Designing a small binder for an NADH:flavin oxidoreductase domain

How can a small protein hold a surface that mixes greasy side chains, charged groups and the backbone of a β-strand? Burying hydrocarbon is generally favorable, but any polar group buried with it needs a partner to replace the water it loses. Here the surface belongs to an NADH:flavin oxidoreductase/NADH oxidase N-terminal domain-containing protein from fabid plants. Every structure and outcome below is a computed prediction, and none comes from an experiment.

Target sequence: MELIDRIEVADFTPPRRLRIEEIPQIVNDFRLAARNAIEAGFDGVEIHGAHGYLIDQFMKDQVNDQTDQYGGSLENRCRFALEIVEAISNEIGADRVGIRLSPFANYMQSEDSNPEALGLYMAKSLNKYEILYCHMVEPRMKTVGEKSESSQSCGNEKGF

Starting binder: MKKLTEKELEKRVDKGMEAVEILIKRYKKIRGDDDDDDDEFLKKLIRKKLYKALKGGSAFLSFS

Backbone model:
Amino acid sequence: MELIDRIEVADFTPPRRLRIEEIPQIVNDFRLAARNAIEAGFDGVEIHGAHGYLIDQFMKDQVNDQTDQYGGSLENRCRFALEIVEAISNEIGADRVGIRLSPFANYMQSEDSNPEALGLYMAKSLNKYEILYCHMVEPRMKTVGEKSESSQSCGNEKGF
Amino acid sequence: MKKLTEKELEKRVDKGMEAVEILIKRYKKIRGDDDDDDDEFLKKLIRKKLYKALKGGSAFLSFS
Repeated sequence: MELIDRIEVADFTPPRRLRIEEIPQIVNDFRLAARNAIEAGFDGVEIHGAHGYLIDQFMKDQVNDQTDQYGGSLENRCRFALEIVEAISNEIGADRVGIRLSPFANYMQSEDSNPEALGLYMAKSLNKYEILYCHMVEPRMKTVGEKSESSQSCGNEKGF
Repeated sequence: MKKLTEKELEKRVDKGMEAVEILIKRYKKIRGDDDDDDDEFLKKLIRKKLYKALKGGSAFLSFS
């Protein structure tokens, strides 16, 4: 599989809080971009929910300060990512969709207070969409062999 | 499979740029920033990467 994963279509997002009416517009833009990617001849798309970019910021409780249904609880914080997964899966087929997550990472100050719970919740929630893969990026480590239980790759499996 | 002529490949790259531009435009709106000809350099870089990926055959496009 070849990816254009280093082409960041957007840089680090400076606004912390989005208006609730903006969120459906953003979800729709991801859906349309996915359709265009398939028409361009790509085999599928990968949703980049890692490394402190927009989608990752929504999931991490130390970054997301939304005061609506997209912030606060674990369920609310993951809602943005899952709505994007659903919209893209419905548009191009779940078997053409992958996602990358980094629940244990703290890049760009995008950190969660309970990364294991975040990772488990996302893995369980993604199962119902039957997407092609979920790839959890391992956390940074200072000591070889002495790591927190970094999550395993959830890639090619439907369940995780 | 690499079966595309140069002309067909360029057409596909143009379509891929449409996908990228949708998201670039959205991120600019989120920031409240509406100028920025620096986008032209970024777009040229992205176009070259799209070309390489689509010429290579099997590829996924990553959205951030």

The binder has 64 residues. Its first helix lies against a target helix, its second sits near target Phe42, and its C-terminal strand pairs with a target strand. Each variant is made from, and compared with, the best design so far, called the incumbent. Replacements always refer to the binder.

1. What does L23Y/K29H/I30M do to the first helix? Leu23 rests on target Val9, Asp29, Phe30 and Ala33, Ile30 on target Pro15, Leu18 and Ile26, and Lys29 has no steady partner. Result: The variant is predicted to be strongly deleterious. No reliable binding geometry emerges. Two hydrophobic contacts may have been disturbed, but their effects cannot be separated.

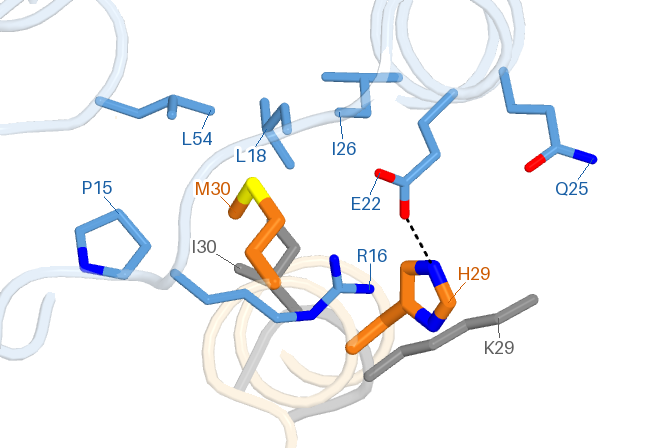
I30M and K29H near target Pro15, Leu18 and Ile26, with old side chains gray, new ones orange and target residues blue. The close-ups each come from a single predicted structure, whose polar contacts are dashed; only those that persist from model to model count as bonds in the text.

2. What follows from I30N/F60H/F63V? Besides Ile30, this alters the strand, where Phe60 lies against target Val45, Leu132 and Tyr133, and Phe63 against target Phe30, Ala34 and Ile88. Result: A strongly deleterious effect is predicted, with no dependable placement. Putting polar groups into two greasy sites is a plausible cause.

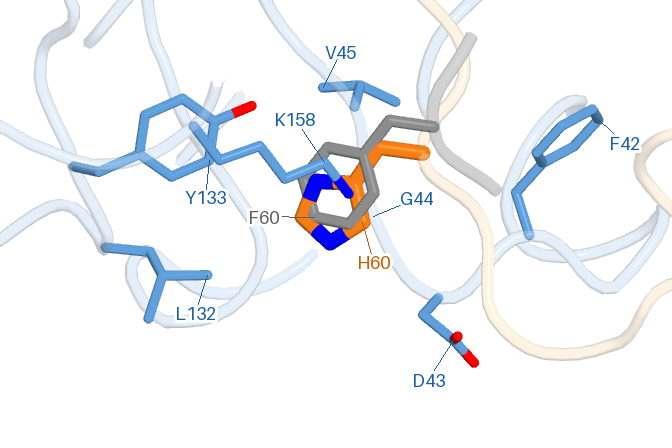
F60H beside target Val45, Leu132 and Tyr133.

3. How does K15F/R31G/S58L fare? Helical Lys15 and Arg31 form salt bridges with target Glu39 and Asp11, while loop residue Ser58 hydrogen-bonds to target Asp43. Result: This too is predicted to be strongly deleterious, leaving the binder's position uncertain. None of the new side chains can make those polar interactions, which may explain it.

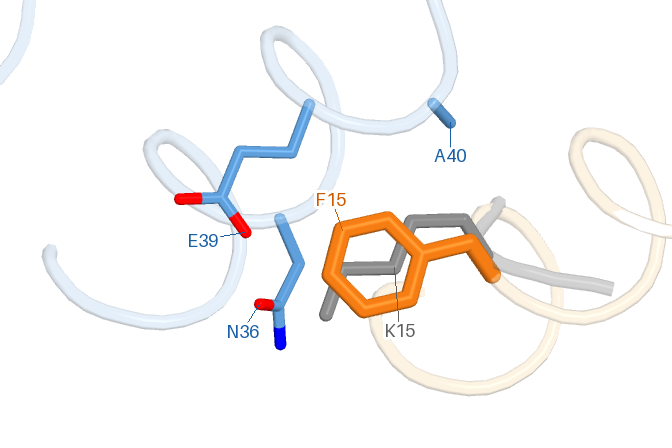
K15F near target Asn36, Glu39 and Ala40.

4. What about L61N alone? On the strand, Leu61 touches target Ala37 and Phe42, and its backbone pairs with target Gly44 and Glu46. Result: The replacement is predicted to be severely deleterious, and no convincing complex forms. Asparagine is close to leucine in size, so its polarity probably suits this hydrophobic site poorly.

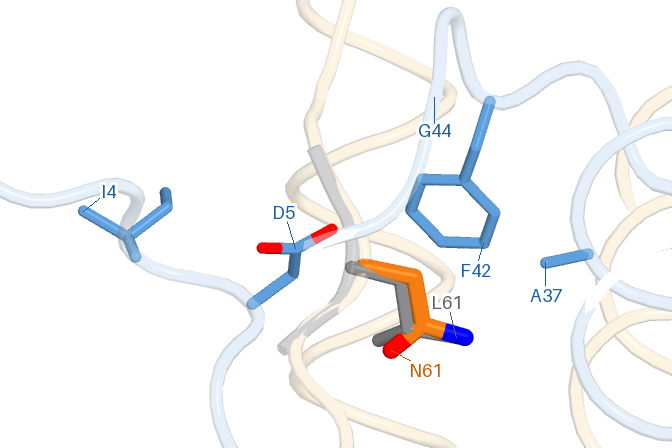
L61N beside target Ala37 and Phe42.

5. What happens with L50R/A53I/S64R? In the second helix, Leu50 contacts target Phe42 and Ala53 grazes it. Terminal Ser64 meets target His48 and Tyr53. Result: The combination is predicted to be strongly deleterious. The binder shifts, Arg50 and Ile53 find no steady partners, and Lys15 loses its salt bridge, although Arg64 keeps serine's neighbors. Placing a charge beside the target's Phe42 ring may contribute.

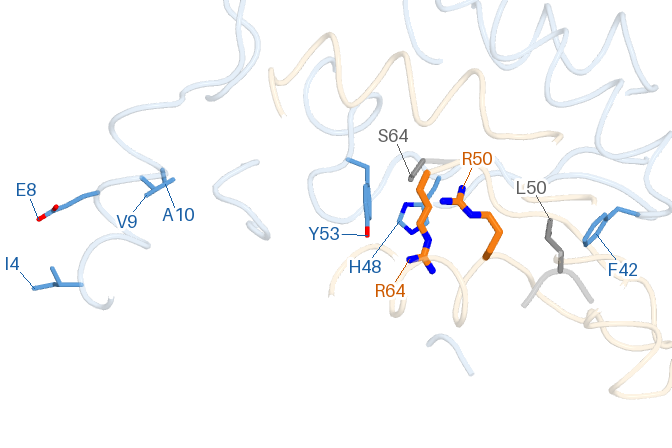
S64R and L50R with target Phe42, His48 and Tyr53.

6. And S64N by itself, where serine touches target His48 and Tyr53? Result: It is predicted to be beneficial and becomes the incumbent. Asn64 retains both contacts, reaches target Glu8 and hydrogen-bonds to the backbone of target Val9. Its amide apparently helps secure the target's N-terminal segment.

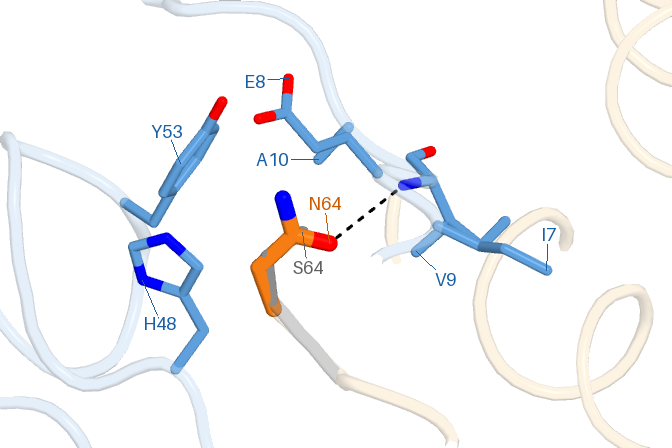
S64N among target Glu8, Val9, His48 and Tyr53.

7. What does A53I/F60W/S62T bring? Ala53 now touches target Asp5 and Phe42, and Phe60 occupies its site by target Leu132 and Tyr133. Strand residue Ser62 contacts target Arg6 and hydrogen-bonds to target Glu46. Result: The prediction is strongly deleterious. Trp60 adds target Val97 but loses a backbone bond to target Asp5, Thr62 lacks serine's hydrogen bond, and Ile53 moves to target Ile7. No single replacement can be blamed.

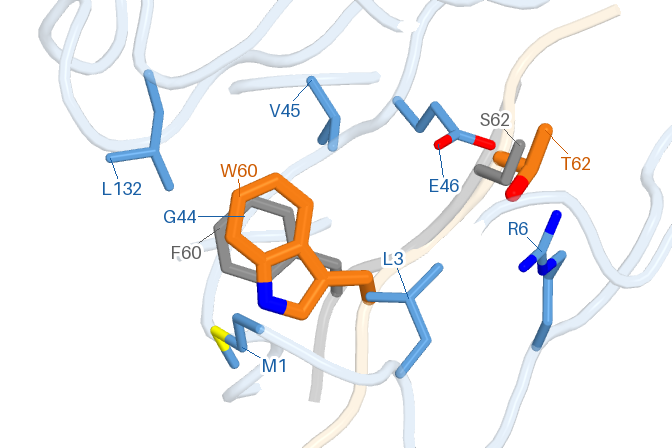
F60W and S62T near target Val45, Glu46 and Leu132.

8. How does the strand respond to F60W/L61F/F63V? Phe60 sits by target Leu132 and Tyr133, Leu61 on target Ile7, Ala37 and Phe42, and Phe63 on target Phe30, Ala33, Ala34 and Val45. Result: This set is predicted to be beneficial and is carried forward. Trp60 gains target Met1, Leu3 and Val97, Phe61 keeps Ala37 and Phe42, and Val63 meets Phe30, Val45 and Ile47. Pairing with the target's central strand persists. Redistributing bulk may improve the fit, and since F60W and F63V each appeared in a losing variant, their companions seem to matter.

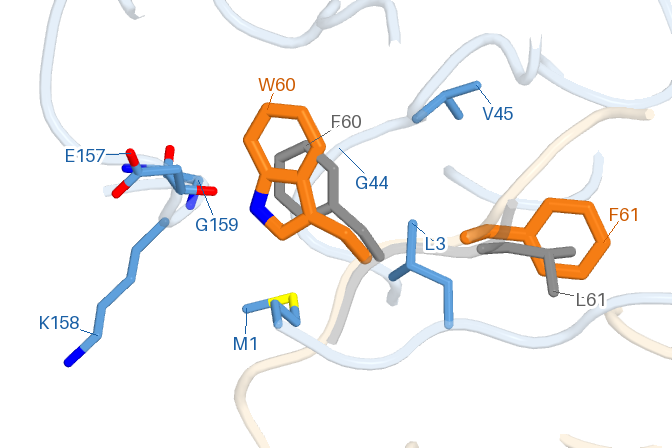
F60W and L61F near target Met1, Leu3 and Val45.

9. What comes of R26M/Y27N/S62A? On the first helix, Arg26 lies on target Ile26 and Asp29, and Tyr27 on target Val9. Ser62 now only brushes target Ile4, Glu46 and His48. Result: A beneficial effect is predicted, making this the incumbent. Met26 extends to target Phe30, Asn27 scarcely touches the target, and Ala62 contacts target Leu3 and Asp5 while pairing its backbone with Ile4. Added hydrophobic contact and strand pairing could both contribute.

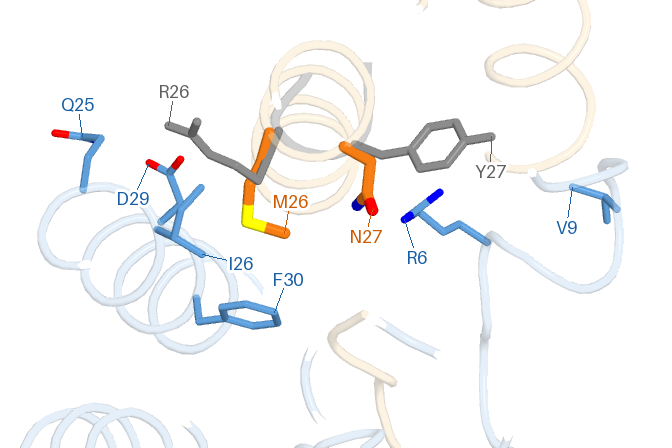
R26M and Y27N near target Val9, Ile26 and Phe30.

10. What does R31Y do, given that Arg31 now only grazes target Arg16? Result: It is predicted to be neutral, so the incumbent stays. Tyr31 settles on target Thr13, Pro14 and Pro15, but this loop contact brings no evident gain.

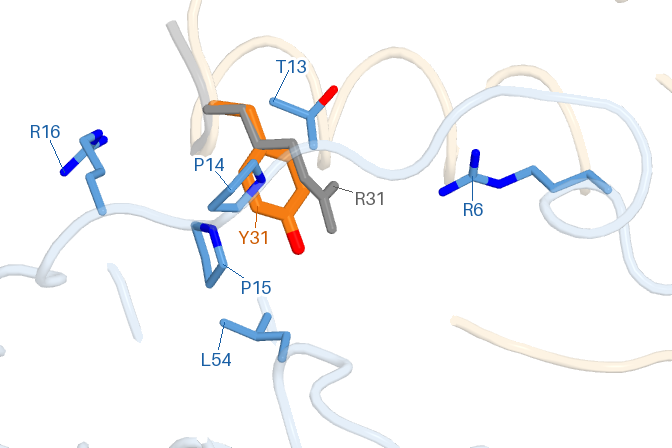
R31Y beside target Thr13, Pro14 and Pro15.

11. What is the effect of M26W/I30Y/A59H? Met26 touches target Ile26, Asp29 and Phe30. Ile30 contacts target Pro15, Leu18, Ile26 and Leu54 and hydrogen-bonds through backbone to target Arg16. Loop residue Ala59 lies on target Phe42. Result: The variant is predicted to be strongly deleterious. Trp26 and His59 gain hydrogen bonds to target Asp29 and Asp5, but Trp26 loses target Phe30, and Tyr30 loses target Ile26 and Arg16. The rings may be too bulky here.

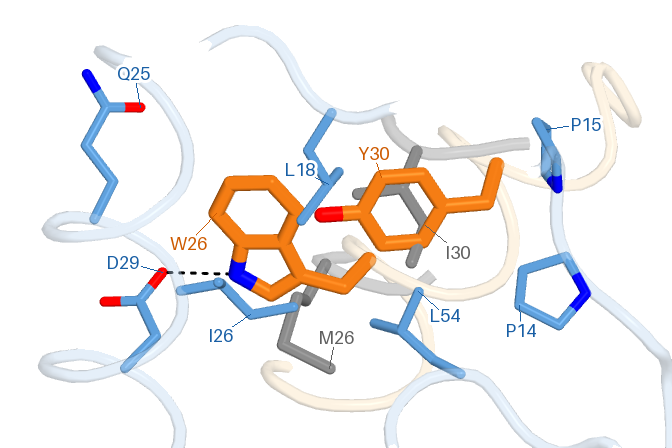
I30Y and M26W near target Pro15, Leu18, Ile26 and Asp29.

12. What about I24M, at a first-helix position with no steady target contact? Result: The prediction is neutral, and isoleucine remains. Met24 reaches target Arg6, apparently too peripheral a contact to matter.

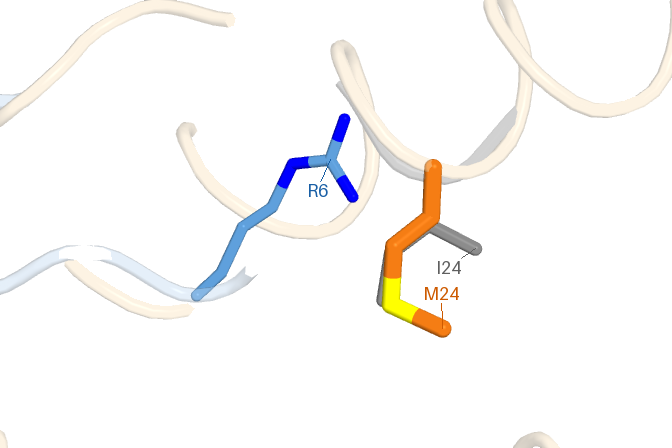
I24M beside target Arg6.

13. How does E18Q/I46L/F61L compare? Glu18 in the first helix brushes target Asn36, Ile46 in the second touches target Arg6, and Phe61 rests on target Ala37 and Phe42. Result: It is predicted to be deleterious. Gln18 changes little, Leu46 makes only glancing contacts, and Leu61 adds target Ile7 while Val63 loses target Val45. Phenylalanine may support the strand better, though its role is not isolated.

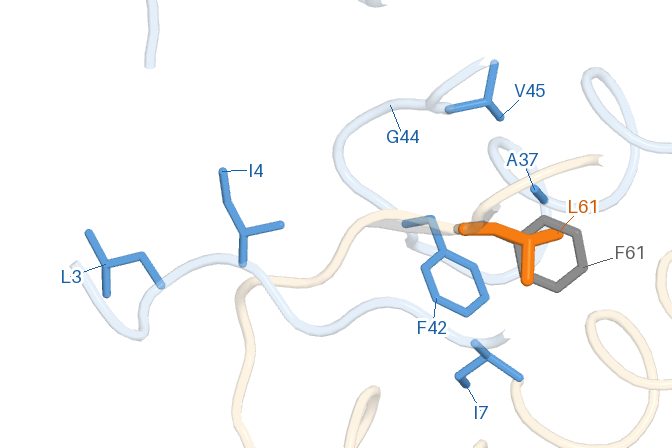
F61L among target Ile7, Ala37 and Phe42.

14. What follows from L23A/K29Y/K49L? Leu23 covers target Phe30 and Ala33, Lys29 hydrogen-bonds through backbone to target Arg16, and Lys49 in the second helix skims target Ile4. Result: A strongly deleterious outcome is predicted. Ala23 loses both partners, Leu49 has no steady contact, and Ile30 loses its bond to target Arg16. Tyr29 gains a hydrogen bond to target Glu22, which probably cannot offset the gap left by leucine.

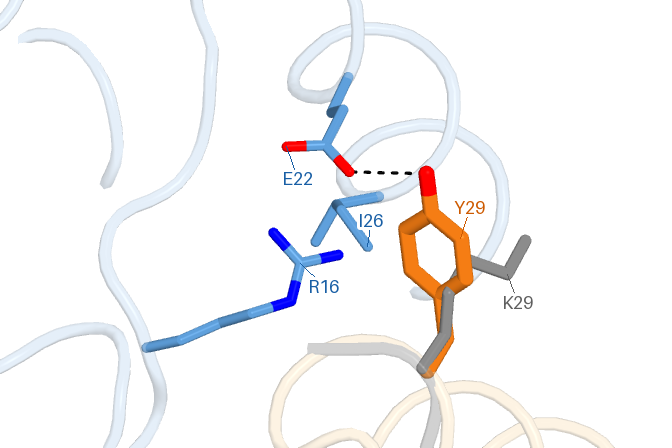
K29Y near target Arg16, Glu22 and Ile26.

15. What does L54A do, where the binder's second helix meets target Ala40, Gly41 and Phe42? Result: This single replacement is predicted to be deleterious. Ala54 holds none of those contacts, suggesting that leucine's reach matters.

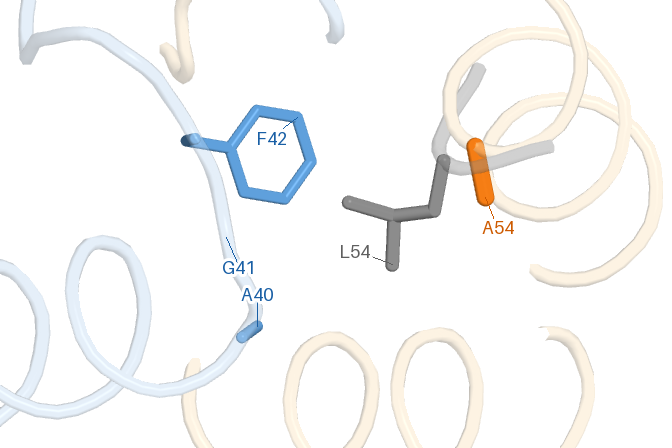
L54A beside target Ala40, Gly41 and Phe42.

16. How does N27L/K29R/L50M fare? Asn27 grazes target Arg6, Lys29 bonds through backbone to target Arg16, and Leu50 touches target Phe42. Result: The set is predicted to be neutral and is not kept. Leu27 reaches target Ile7, Arg29 forms a salt bridge with target Asp29, and Met50 retains Phe42. Lost contacts with target Arg16, Asn36 and Ala40 may cancel the gains.

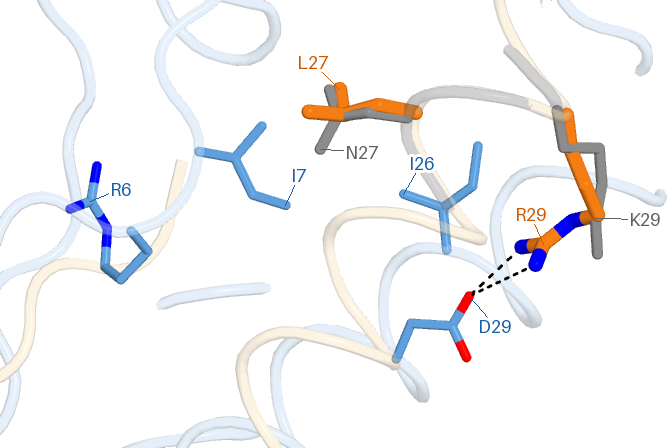
K29R and N27L near target Ile7 and Asp29.

17. What happens with A19I/L54I/F61Y? Ala19 in the first helix faces target Ala33 and Asn36, binder Leu54 covers target Ala40 through Phe42, and Phe61 touches target Ala37 and Phe42. Result: The effect is predicted to be strongly deleterious. Ile19 gains target Ala37 as Tyr61 loses it, and Ile54 keeps only target Phe42. Crowding, or tyrosine's hydroxyl in a greasy site, could be responsible.

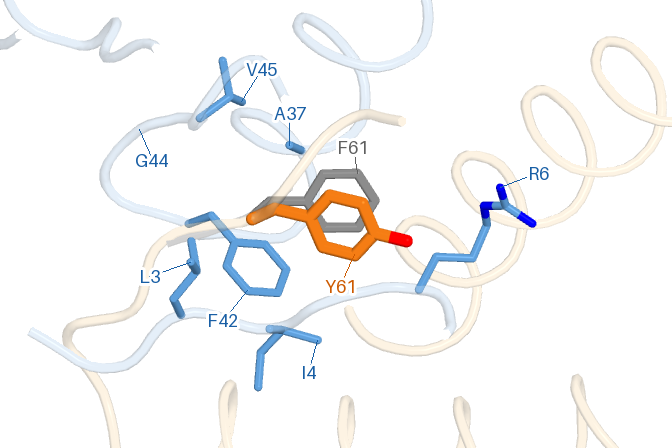
F61Y near target Ile4, Ala37 and Phe42.

18. What does I46Q change, where isoleucine touches target Arg6? Result: It is predicted to be neutral, leaving the incumbent in place. Gln46 contacts target Val9 and hydrogen-bonds to the backbone of target Glu8. This position seems to accept either chemistry.

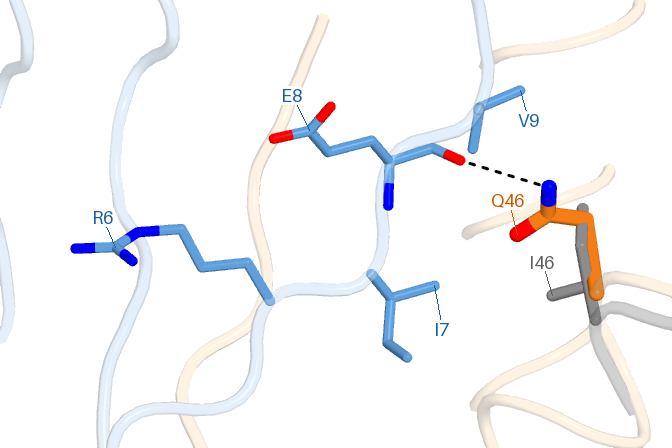
I46Q beside target Arg6, Glu8 and Val9.

19. What about K29R alone, where Lys29 bonds through backbone to target Arg16? Result: A neutral effect is predicted, and lysine stays. Arg29 keeps that bond and adds a salt bridge to target Asp29, whose benefit may be offset by the cost of shedding water.

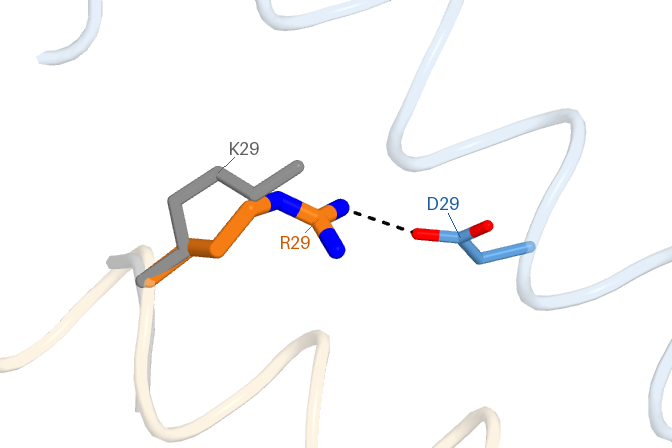
K29R beside target Asp29.

The best design is variant 9, which carries R26M/Y27N/F60W/L61F/S62A/F63V/S64N. It is predicted to bind far better than the starting design, with a confidently modelled interface.

Final binder: MKKLTEKELEKRVDKGMEAVEILIKMNKKIRGDDDDDDDEFLKKLIRKKLYKALKGGSAWFAVN

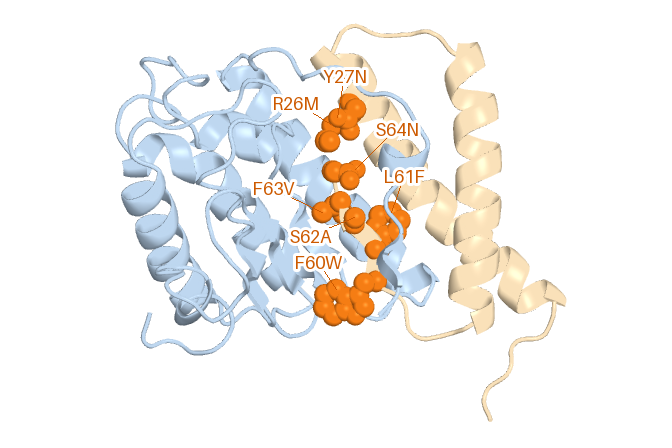
The final complex, with the target pale blue, the binder pale orange and side chains that differ from the start as orange spheres.

What does this target want? The predictions favor a binder strand paired with target Gly44, Glu46 and His48 and carrying hydrophobic side chains: tryptophan at 60 by target Leu132 and Tyr133, phenylalanine at 61 on target Ala37 and Phe42, and valine at 63 by target Phe30. Alanine at 62 and asparagine at 64 engage the target's N-terminal segment. On the helices, they favor nonpolar, nonaromatic Leu23, Met26 and Ile30, with Leu50 and Leu54 covering target Phe42. Binder Lys15 and Ser58 supply polar partners for target Glu39 and Asp43.

The clearest things to avoid are asparagine at 61 and alanine at 54, each tested alone. Aromatic rings at 23, 26 or 30 and a charge at 50 also look unfavorable, though only in combinations. New contacts from binder positions 24, 29, 31 and 46 bring little predicted gain on their own.